Antibody Fv mutants against ubiquitin-like protein 5

The target is ubiquitin-like protein 5: MIEVVCNDRLGKKVLVKCNTDDTIGDLKKLIAAQTGTHWNKIVLKKWYTIFKDHVSLGDYEIHDGMNLELYYQ

The starting Fv, with heavy (HC) and light (LC) chains each numbered sequentially: VH: EVQLVQSGAEVKKPGSSVKVSCKASGGSFSDAIYSWVRQAPGQGLEWMGGIIVFLDTANYAQKFQGRVTITADESTSTAYMELSSLRSEDTAVYYCARRPLRGDDSYFDSWGQGTLVTVSS VL: NFMLTQPHSVSESPGKTVTISCTRSSGSIDVYDVYWYQQRPGSAPTTVIYRDDERPSGVPDRFSGSIDSSSNSASLTISGLKTEDEADYYCQSNESRTTSPVFGGGTKLTVL

Modelled complex:
Amino acid sequence: MIEVVCNDRLGKKVLVKCNTDDTIGDLKKLIAAQTGTHWNKIVLKKWYTIFKDHVSLGDYEIHDGMNLELYYQ
Amino acid sequence: EVQLVQSGAEVKKPGSSVKVSCKASGGSFSDAIYSWVRQAPGQGLEWMGGIIVFLDTANYAQKFQGRVTITADESTSTAYMELSSLRSEDTAVYYCARRPLRGDDSYFDSWGQGTLVTVSS
Amino acid sequence: NFMLTQPHSVSESPGKTVTISCTRSSGSIDVYDVYWYQQRPGSAPTTVIYRDDERPSGVPDRFSGSIDSSSNSASLTISGLKTEDEADYYCQSNESRTTSPVFGGGTKLTVL
């Protein structure tokens, strides 16, 4: 169990508890449940990396307390 | 289309510093990453660092940590890269490149013309 | 740390097809997007492929990108070669931990 910090462009933080074997798609669905947006409108990034839906958090080496960038389509 | 225009060529002595500017026009300045990539004569491309403008947050390649400073001035739509403690191996063309933040189809969509920095005694 | 290995040079005749390889030394090529850049002599680079196989607006459809998971590599394919395609080509992907861009060593394409 880890907690990731998803930061939107307006500075709002979405704190999400998840597992490292969850996929990015799973994380988007958790964010969508908290924010009332549709999960497929969510784009997660970190600098030059755009996170792919089918890849696990662990494969991206996403760790507890990591800050992710949250954008909407 | 965003255009990036860089400052002119510079000749520097070892041990000095250089500050290269990159002025953007034709698009949102703050909603992008402005990155610096250099190319030594006859060599490939090397990423140095970048800045997310609206966050005023820079990130640097480990090789340049402590020698490079990247900044942005929103009032003039200009990004800057300053490299200190220059050596002859820092002789290169320095490019700025813009990458929009929004969307899942972002890429380096604009490159500056390049700035030649020559470090010679 | 990882490397992206490209052939130093490739050549082919006008109208033919060339493929430039880009092999990732560690970590999976599938995890991070691959980008391709064209740099003509004396000019700044331009992006010709992003997100493995997508083309920016204005890039001809004879440029295509692909991923081969089994060899841990990406490829740029240019069909219908034109003399204007003569350039240096760089692949780029990202370092795992830092997400920093890493460029391949570059490939000089000669159109004979």

All structures and binding outcomes here are computational estimates, and none has been measured.

The first mutant combines LC Tyr32→Ser and LC Asn94→Trp. In the parent, the starting Fv, the tyrosine lies against target Thr49 and Tyr60, while the asparagine hydrogen-bonds to target Thr49 and the Tyr48 backbone. The predicted effect is strongly negative. No reliable bound structure emerges, so lost packing and crowding by tryptophan are only possible explanations.

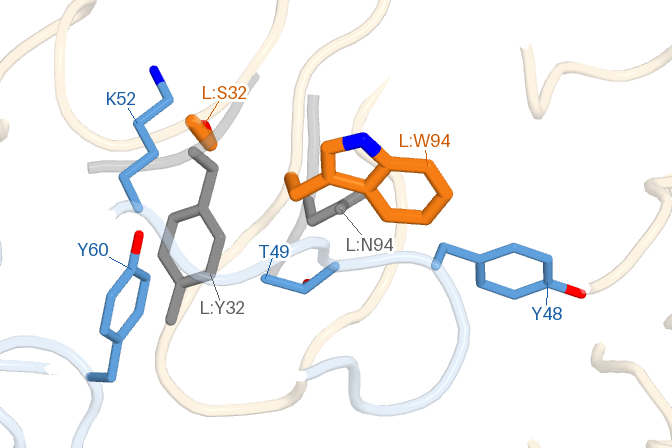
LC Asn94→Trp and LC Tyr32→Ser near target Tyr48, Thr49, Lys52 and Tyr60, with old side chains gray, new ones orange and target residues blue. Throughout, dashed lines are the polar contacts of just the one model drawn; a bond that most other predictions lack is treated as absent in the text.

HC Phe54→Tyr, at a ring resting on target Arg9, is paired with LC Tyr32→Arg, at the ring covering target Thr49 and Tyr60. Predicted affinity is lower. HC Tyr54 keeps its contact, but LC Arg32 only grazes target Tyr60, making lost aromatic packing the likelier cause.

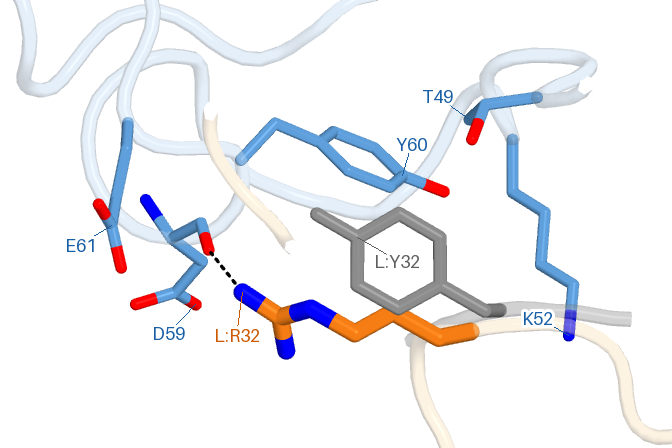
LC Tyr32→Arg near target Thr49, Asp59, Tyr60 and Glu61.

HC Ser30→Trp and LC Asp52→Glu alter a serine at the edge of target Arg9 and an aspartate salt-bridged to target Lys52. The calculation strongly disfavors the pair. The complex cannot be modelled with confidence, and either the bulky ring or the longer acid could be responsible.

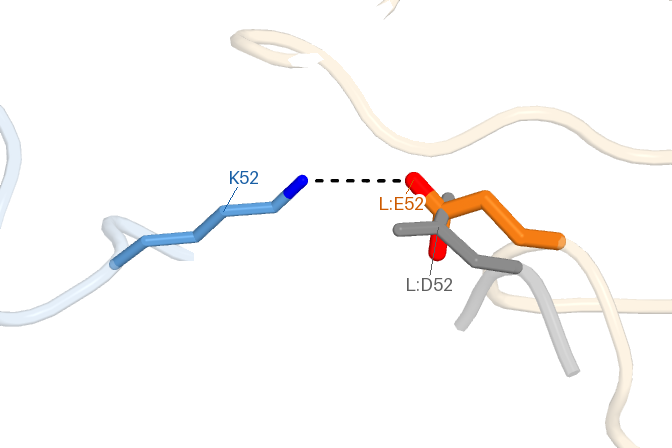
LC Asp52→Glu beside target Lys52.

HC Gly50→Ile adds a branched side chain where glycine lightly touches target Trp47 and Tyr48. This is predicted to be very damaging. The Fv has no dependable placement on the target, probably because there is too little room beside these rings for isoleucine.

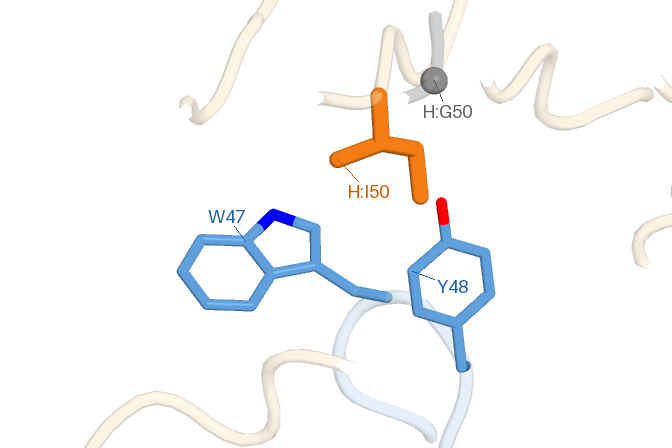
HC Gly50→Ile beside target Trp47 and Tyr48.

In CDR-H3, HC Ser106→Phe and HC Phe108→Tyr replace a hydrogen-bond partner of target Lys45 and a ring packed against target Tyr48. The predicted effect is negative. HC Phe106 reaches target Tyr48, Thr49 and Ile50, but HC Tyr108 scarcely meets target Tyr48, which also loses its hydrogen bonds to HC Ser35 and HC Trp47. The added packing apparently cannot repay a disturbed tyrosine pocket.

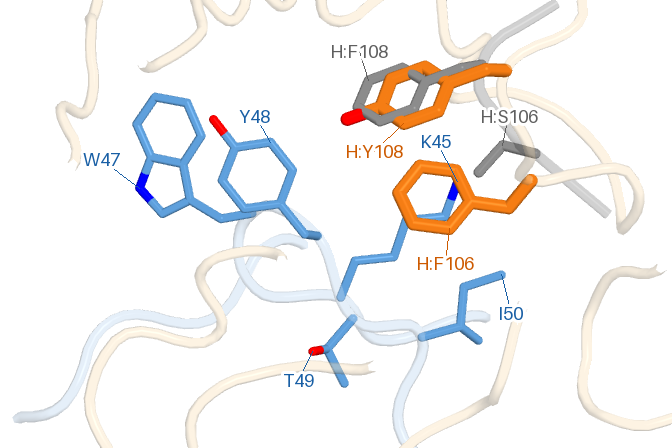
HC Ser106→Phe and HC Phe108→Tyr with target Lys45, Tyr48, Thr49 and Ile50.

HC Arg102→Glu reverses a positive charge that sits close to target Arg9. Predicted affinity is much higher, and this mutant becomes the parent. The glutamate forms a salt bridge with that arginine, so the gain most likely comes from exchanging repulsion for attraction.

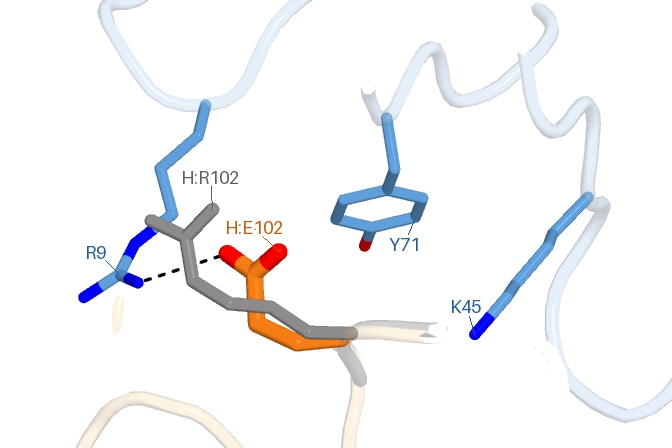
HC Arg102→Glu with target Arg9, Lys45 and Tyr71.

LC Pro101→Tyr changes a CDR-L3 residue that leans on target Tyr48. The mutation is disfavored by the calculation. Tyrosine keeps that contact, but hydrogen bonds from LC Thr99 to the target Lys46 backbone and from HC Ser106 to target Lys45 disappear, and LC Glu95 approaches the like-charged target Glu61. Proline may be holding the loop in shape.

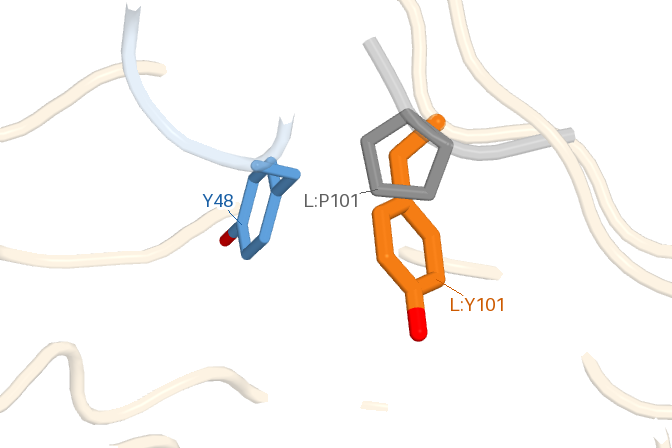
LC Pro101→Tyr beside target Tyr48.

HC Ile33→Leu comes with HC Ser106→Trp. The isoleucine contacts target Trp47 and Tyr48, and the serine hydrogen-bonds to target Lys45. Together they are predicted to be severely damaging. Leucine retains both contacts, while tryptophan lies against target Val43, Ile50 and Gln73, and the backbone of HC Gly103 loses its bond to target Lys45. The large ring plausibly displaces CDR-H3.

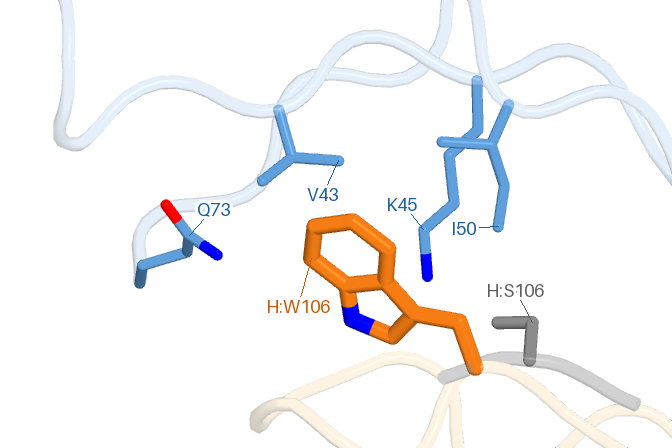
HC Ser106→Trp with target Val43, Lys45, Ile50 and Gln73.

HC Thr57→Ser removes a methyl group from a residue that just brushes target Trp47. The change is predicted to be tolerated, with no clear gain, and the parent is kept. Serine makes the same faint contact, suggesting that the methyl contributes little.

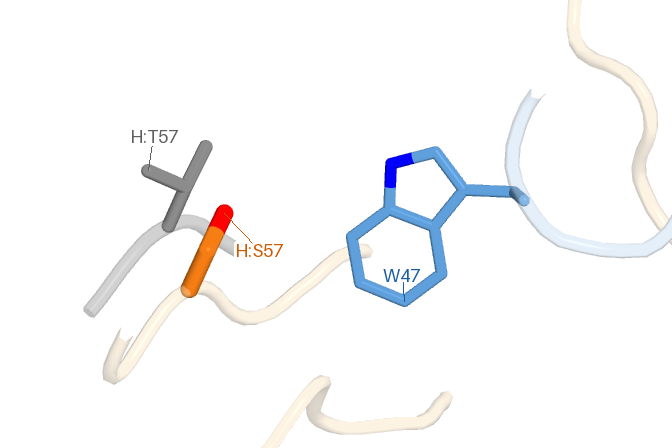
HC Thr57→Ser beside target Trp47.

HC Ile33→Leu is next combined with HC Asn59→Phe. Both original residues rest against target Trp47, and the isoleucine also meets target Tyr48. This mutant has lower predicted affinity. Each new side chain contacts both rings, and HC Thr57 closes on target Trp47, so the contacts offer no obvious explanation.

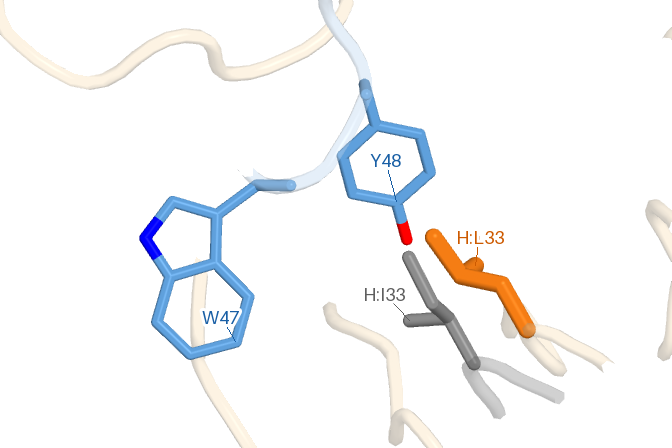
HC Ile33→Leu beside target Trp47 and Tyr48.

HC Gly50→Pro and HC Ile51→Pro change neighbors in CDR-H2 that both skim target Trp47, the glycine also skimming target Tyr48. The predicted effect is sharply negative, and no trustworthy complex is obtained. Consecutive prolines probably distort the strand, and the first again fills space that glycine leaves open.

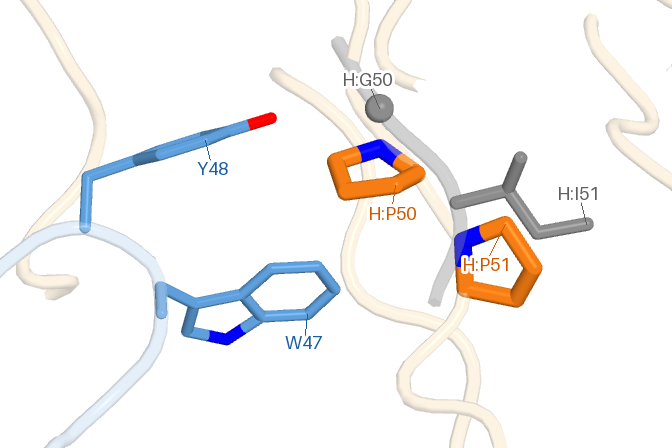
HC Gly50→Pro and HC Ile51→Pro beside target Trp47 and Tyr48.

LC Arg51→Phe and LC Arg97→Asn replace two arginines, the first without a consistent target contact and the second marginally touching target Glu61. The calculation disfavors this mutant. LC Phe51 meets target Ile50, LC Asn97 grazes target Glu61 and Met66, and HC Phe54 gains target Tyr71. HC Ser106 loses its bond to target Lys45, which may contribute, although the cause is unclear.

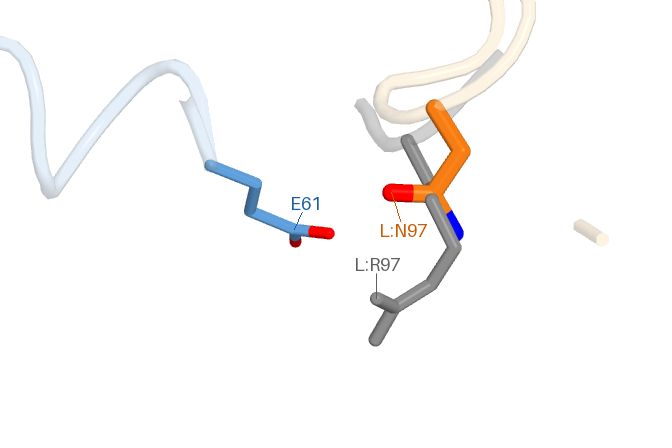
LC Arg97→Asn near target Glu61.

HC Leu101→Val is joined by LC Arg97→Val. The leucine lies on target Tyr71 and hydrogen-bonds through its backbone to target Lys45, while the arginine hardly reaches target Glu61. The combination is predicted to be advantageous, and both mutations enter the parent. The valines make the same contacts as the residues they replace, leaving the gain unexplained and attributable only to the pair.

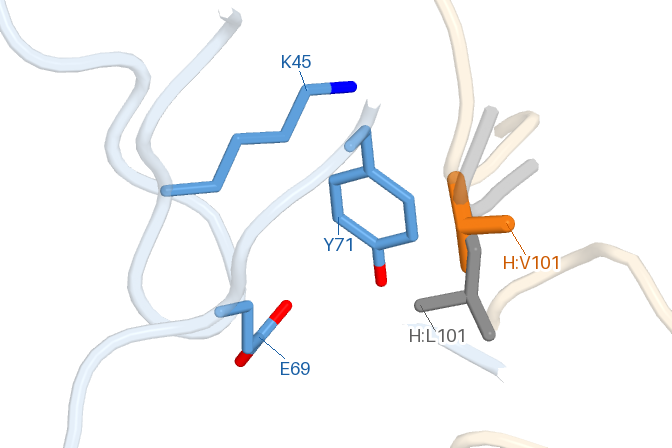
HC Leu101→Val with target Lys45, Glu69 and Tyr71.

HC Asn59→Phe now appears alone, replacing the amide that rests on target Trp47. Predicted affinity is far lower. Phenylalanine touches target Trp47 and Tyr48, and LC Val97 gains packing, but HC Ile33 leaves target Trp47 and LC Asn94 loses its hold on target Tyr48. The extra ring seems to unsettle its neighbors, consistent with the decline in the earlier mutant that carries it.

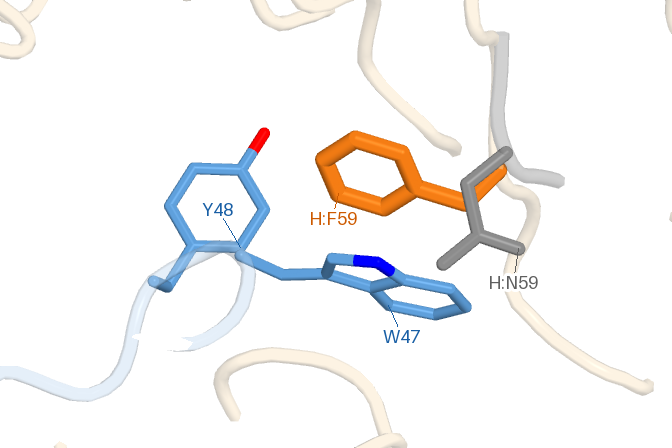
HC Asn59→Phe beside target Trp47 and Tyr48.

HC Asp104→Ser and LC Ser100→Gly shorten an aspartate lying against target Val43 and a serine with no persistent contact. The predicted effect is positive, and this mutant becomes the parent. HC Ser104 keeps the packing and hydrogen-bonds to target Gln73, LC Gly100 brushes target Tyr48, and HC Gly103 pairs backbone to backbone with target Tyr72. Better seating of the loops may outweigh the losses, which include the HC Glu102 salt bridge and the HC Ser106 hydrogen bond. Neither mutation can be credited alone.

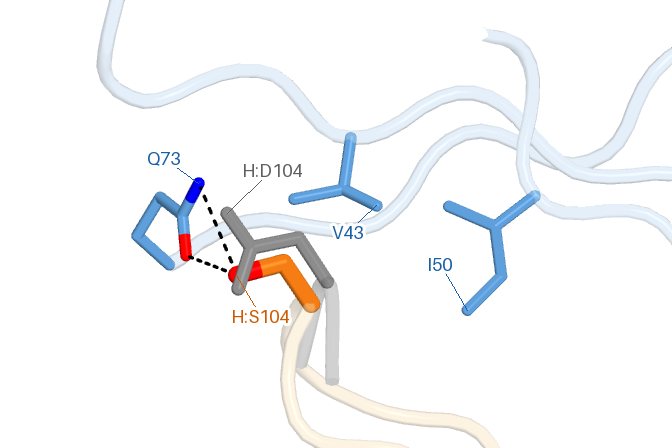
HC Asp104→Ser with target Val43, Ile50 and Gln73.

HC Gly103→Tyr places a ring on the residue whose backbone bonds to target Lys45 and Tyr72. It is heavily disfavored by the calculation. Both bonds vanish, leaving the tyrosine only a slight touch on target Lys45, although HC Ser106 regains its bond there. Glycine probably permits a close approach or backbone shape that tyrosine cannot match.

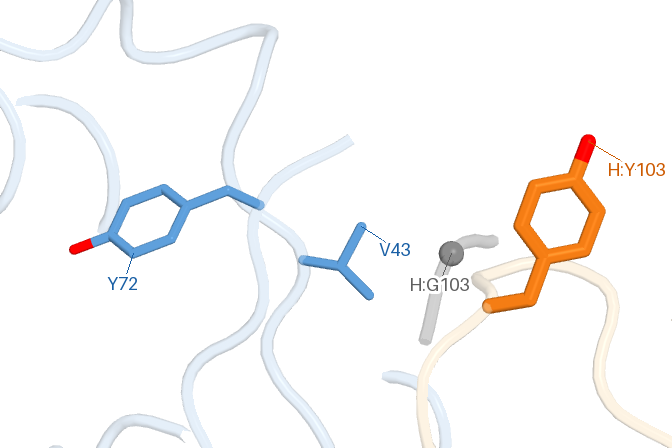
HC Gly103→Tyr near target Val43 and Tyr72.

HC Phe54→Trp enlarges the ring that now lies against target Arg9 and Tyr71. Predicted affinity is essentially unchanged, and the parent stays. Tryptophan keeps both contacts, reaches target Asp8 and hydrogen-bonds to target Tyr71, and the HC Glu102 salt bridge returns. HC Ile33 loses its packing on target Trp47, which may offset these additions.

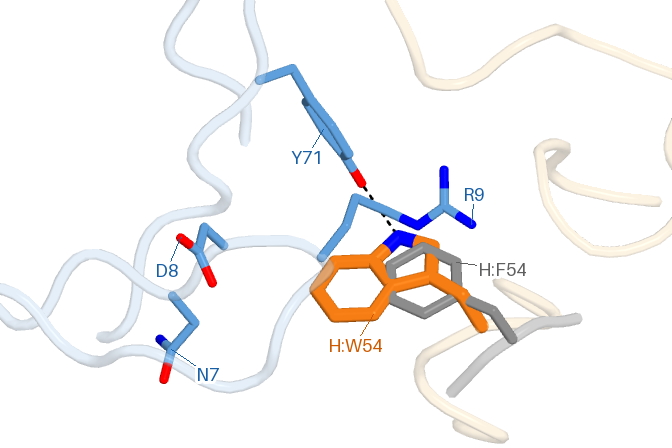
HC Phe54→Trp with target Asn7, Asp8, Arg9 and Tyr71.

The best design carries HC Leu101→Val, HC Arg102→Glu, HC Asp104→Ser, LC Arg97→Val and LC Ser100→Gly. Its interface is modelled with confidence, and its predicted affinity is much higher than that of the starting Fv.

Its sequence is: VH: EVQLVQSGAEVKKPGSSVKVSCKASGGSFSDAIYSWVRQAPGQGLEWMGGIIVFLDTANYAQKFQGRVTITADESTSTAYMELSSLRSEDTAVYYCARRPVEGSDSYFDSWGQGTLVTVSS VL: NFMLTQPHSVSESPGKTVTISCTRSSGSIDVYDVYWYQQRPGSAPTTVIYRDDERPSGVPDRFSGSIDSSSNSASLTISGLKTEDEADYYCQSNESVTTGPVFGGGTKLTVL

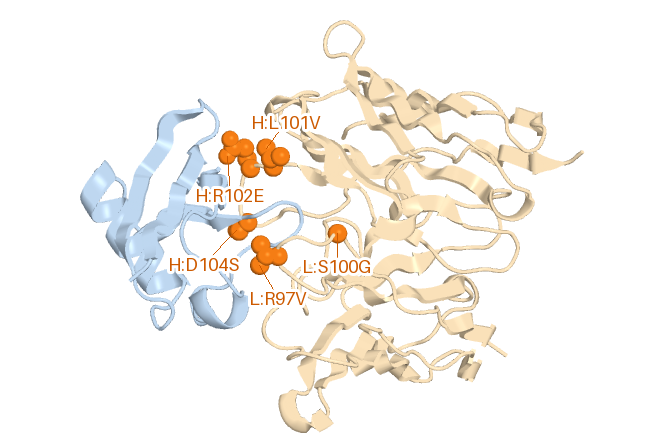
The final complex, with the target pale blue, the Fv pale orange and the side chains that differ from the start as orange spheres.

The predictions favor a binder that fits closely around target Trp47 and Tyr48. HC Ile33, HC Phe108 and LC Pro101 supply nonpolar packing there, while HC Ser35, HC Trp47, HC Arg99 and LC Asn94 supply hydrogen bonds. Glycine is preferred at HC 50, and asparagine over phenylalanine at HC 59. Nearby, the favored designs keep the aromatic LC Tyr32 on target Thr49 and Tyr60, and the acidic LC Asp33 and LC Asp52 at target Lys52.

Around target Arg9, the calculation favors acids such as HC Asp31 and HC Glu102, with phenylalanine or tryptophan at HC 54. Because the HC Glu102 salt bridge is absent from the best design, avoiding a positive charge there may matter more than the bridge itself. Along target Val43, Lys45 and Tyr71 to Gln73, it favors compact CDR-H3 residues, with HC Val101, HC Gly103 and HC Ser104 leaving the backbone free to hydrogen-bond. The predictions argue against new aromatic rings at HC 59, HC 103, LC 101 and probably HC 106, and against paired prolines at the start of CDR-H2. Extra contacts tend to bring no predicted benefit when they displace those already holding target Trp47 and Tyr48.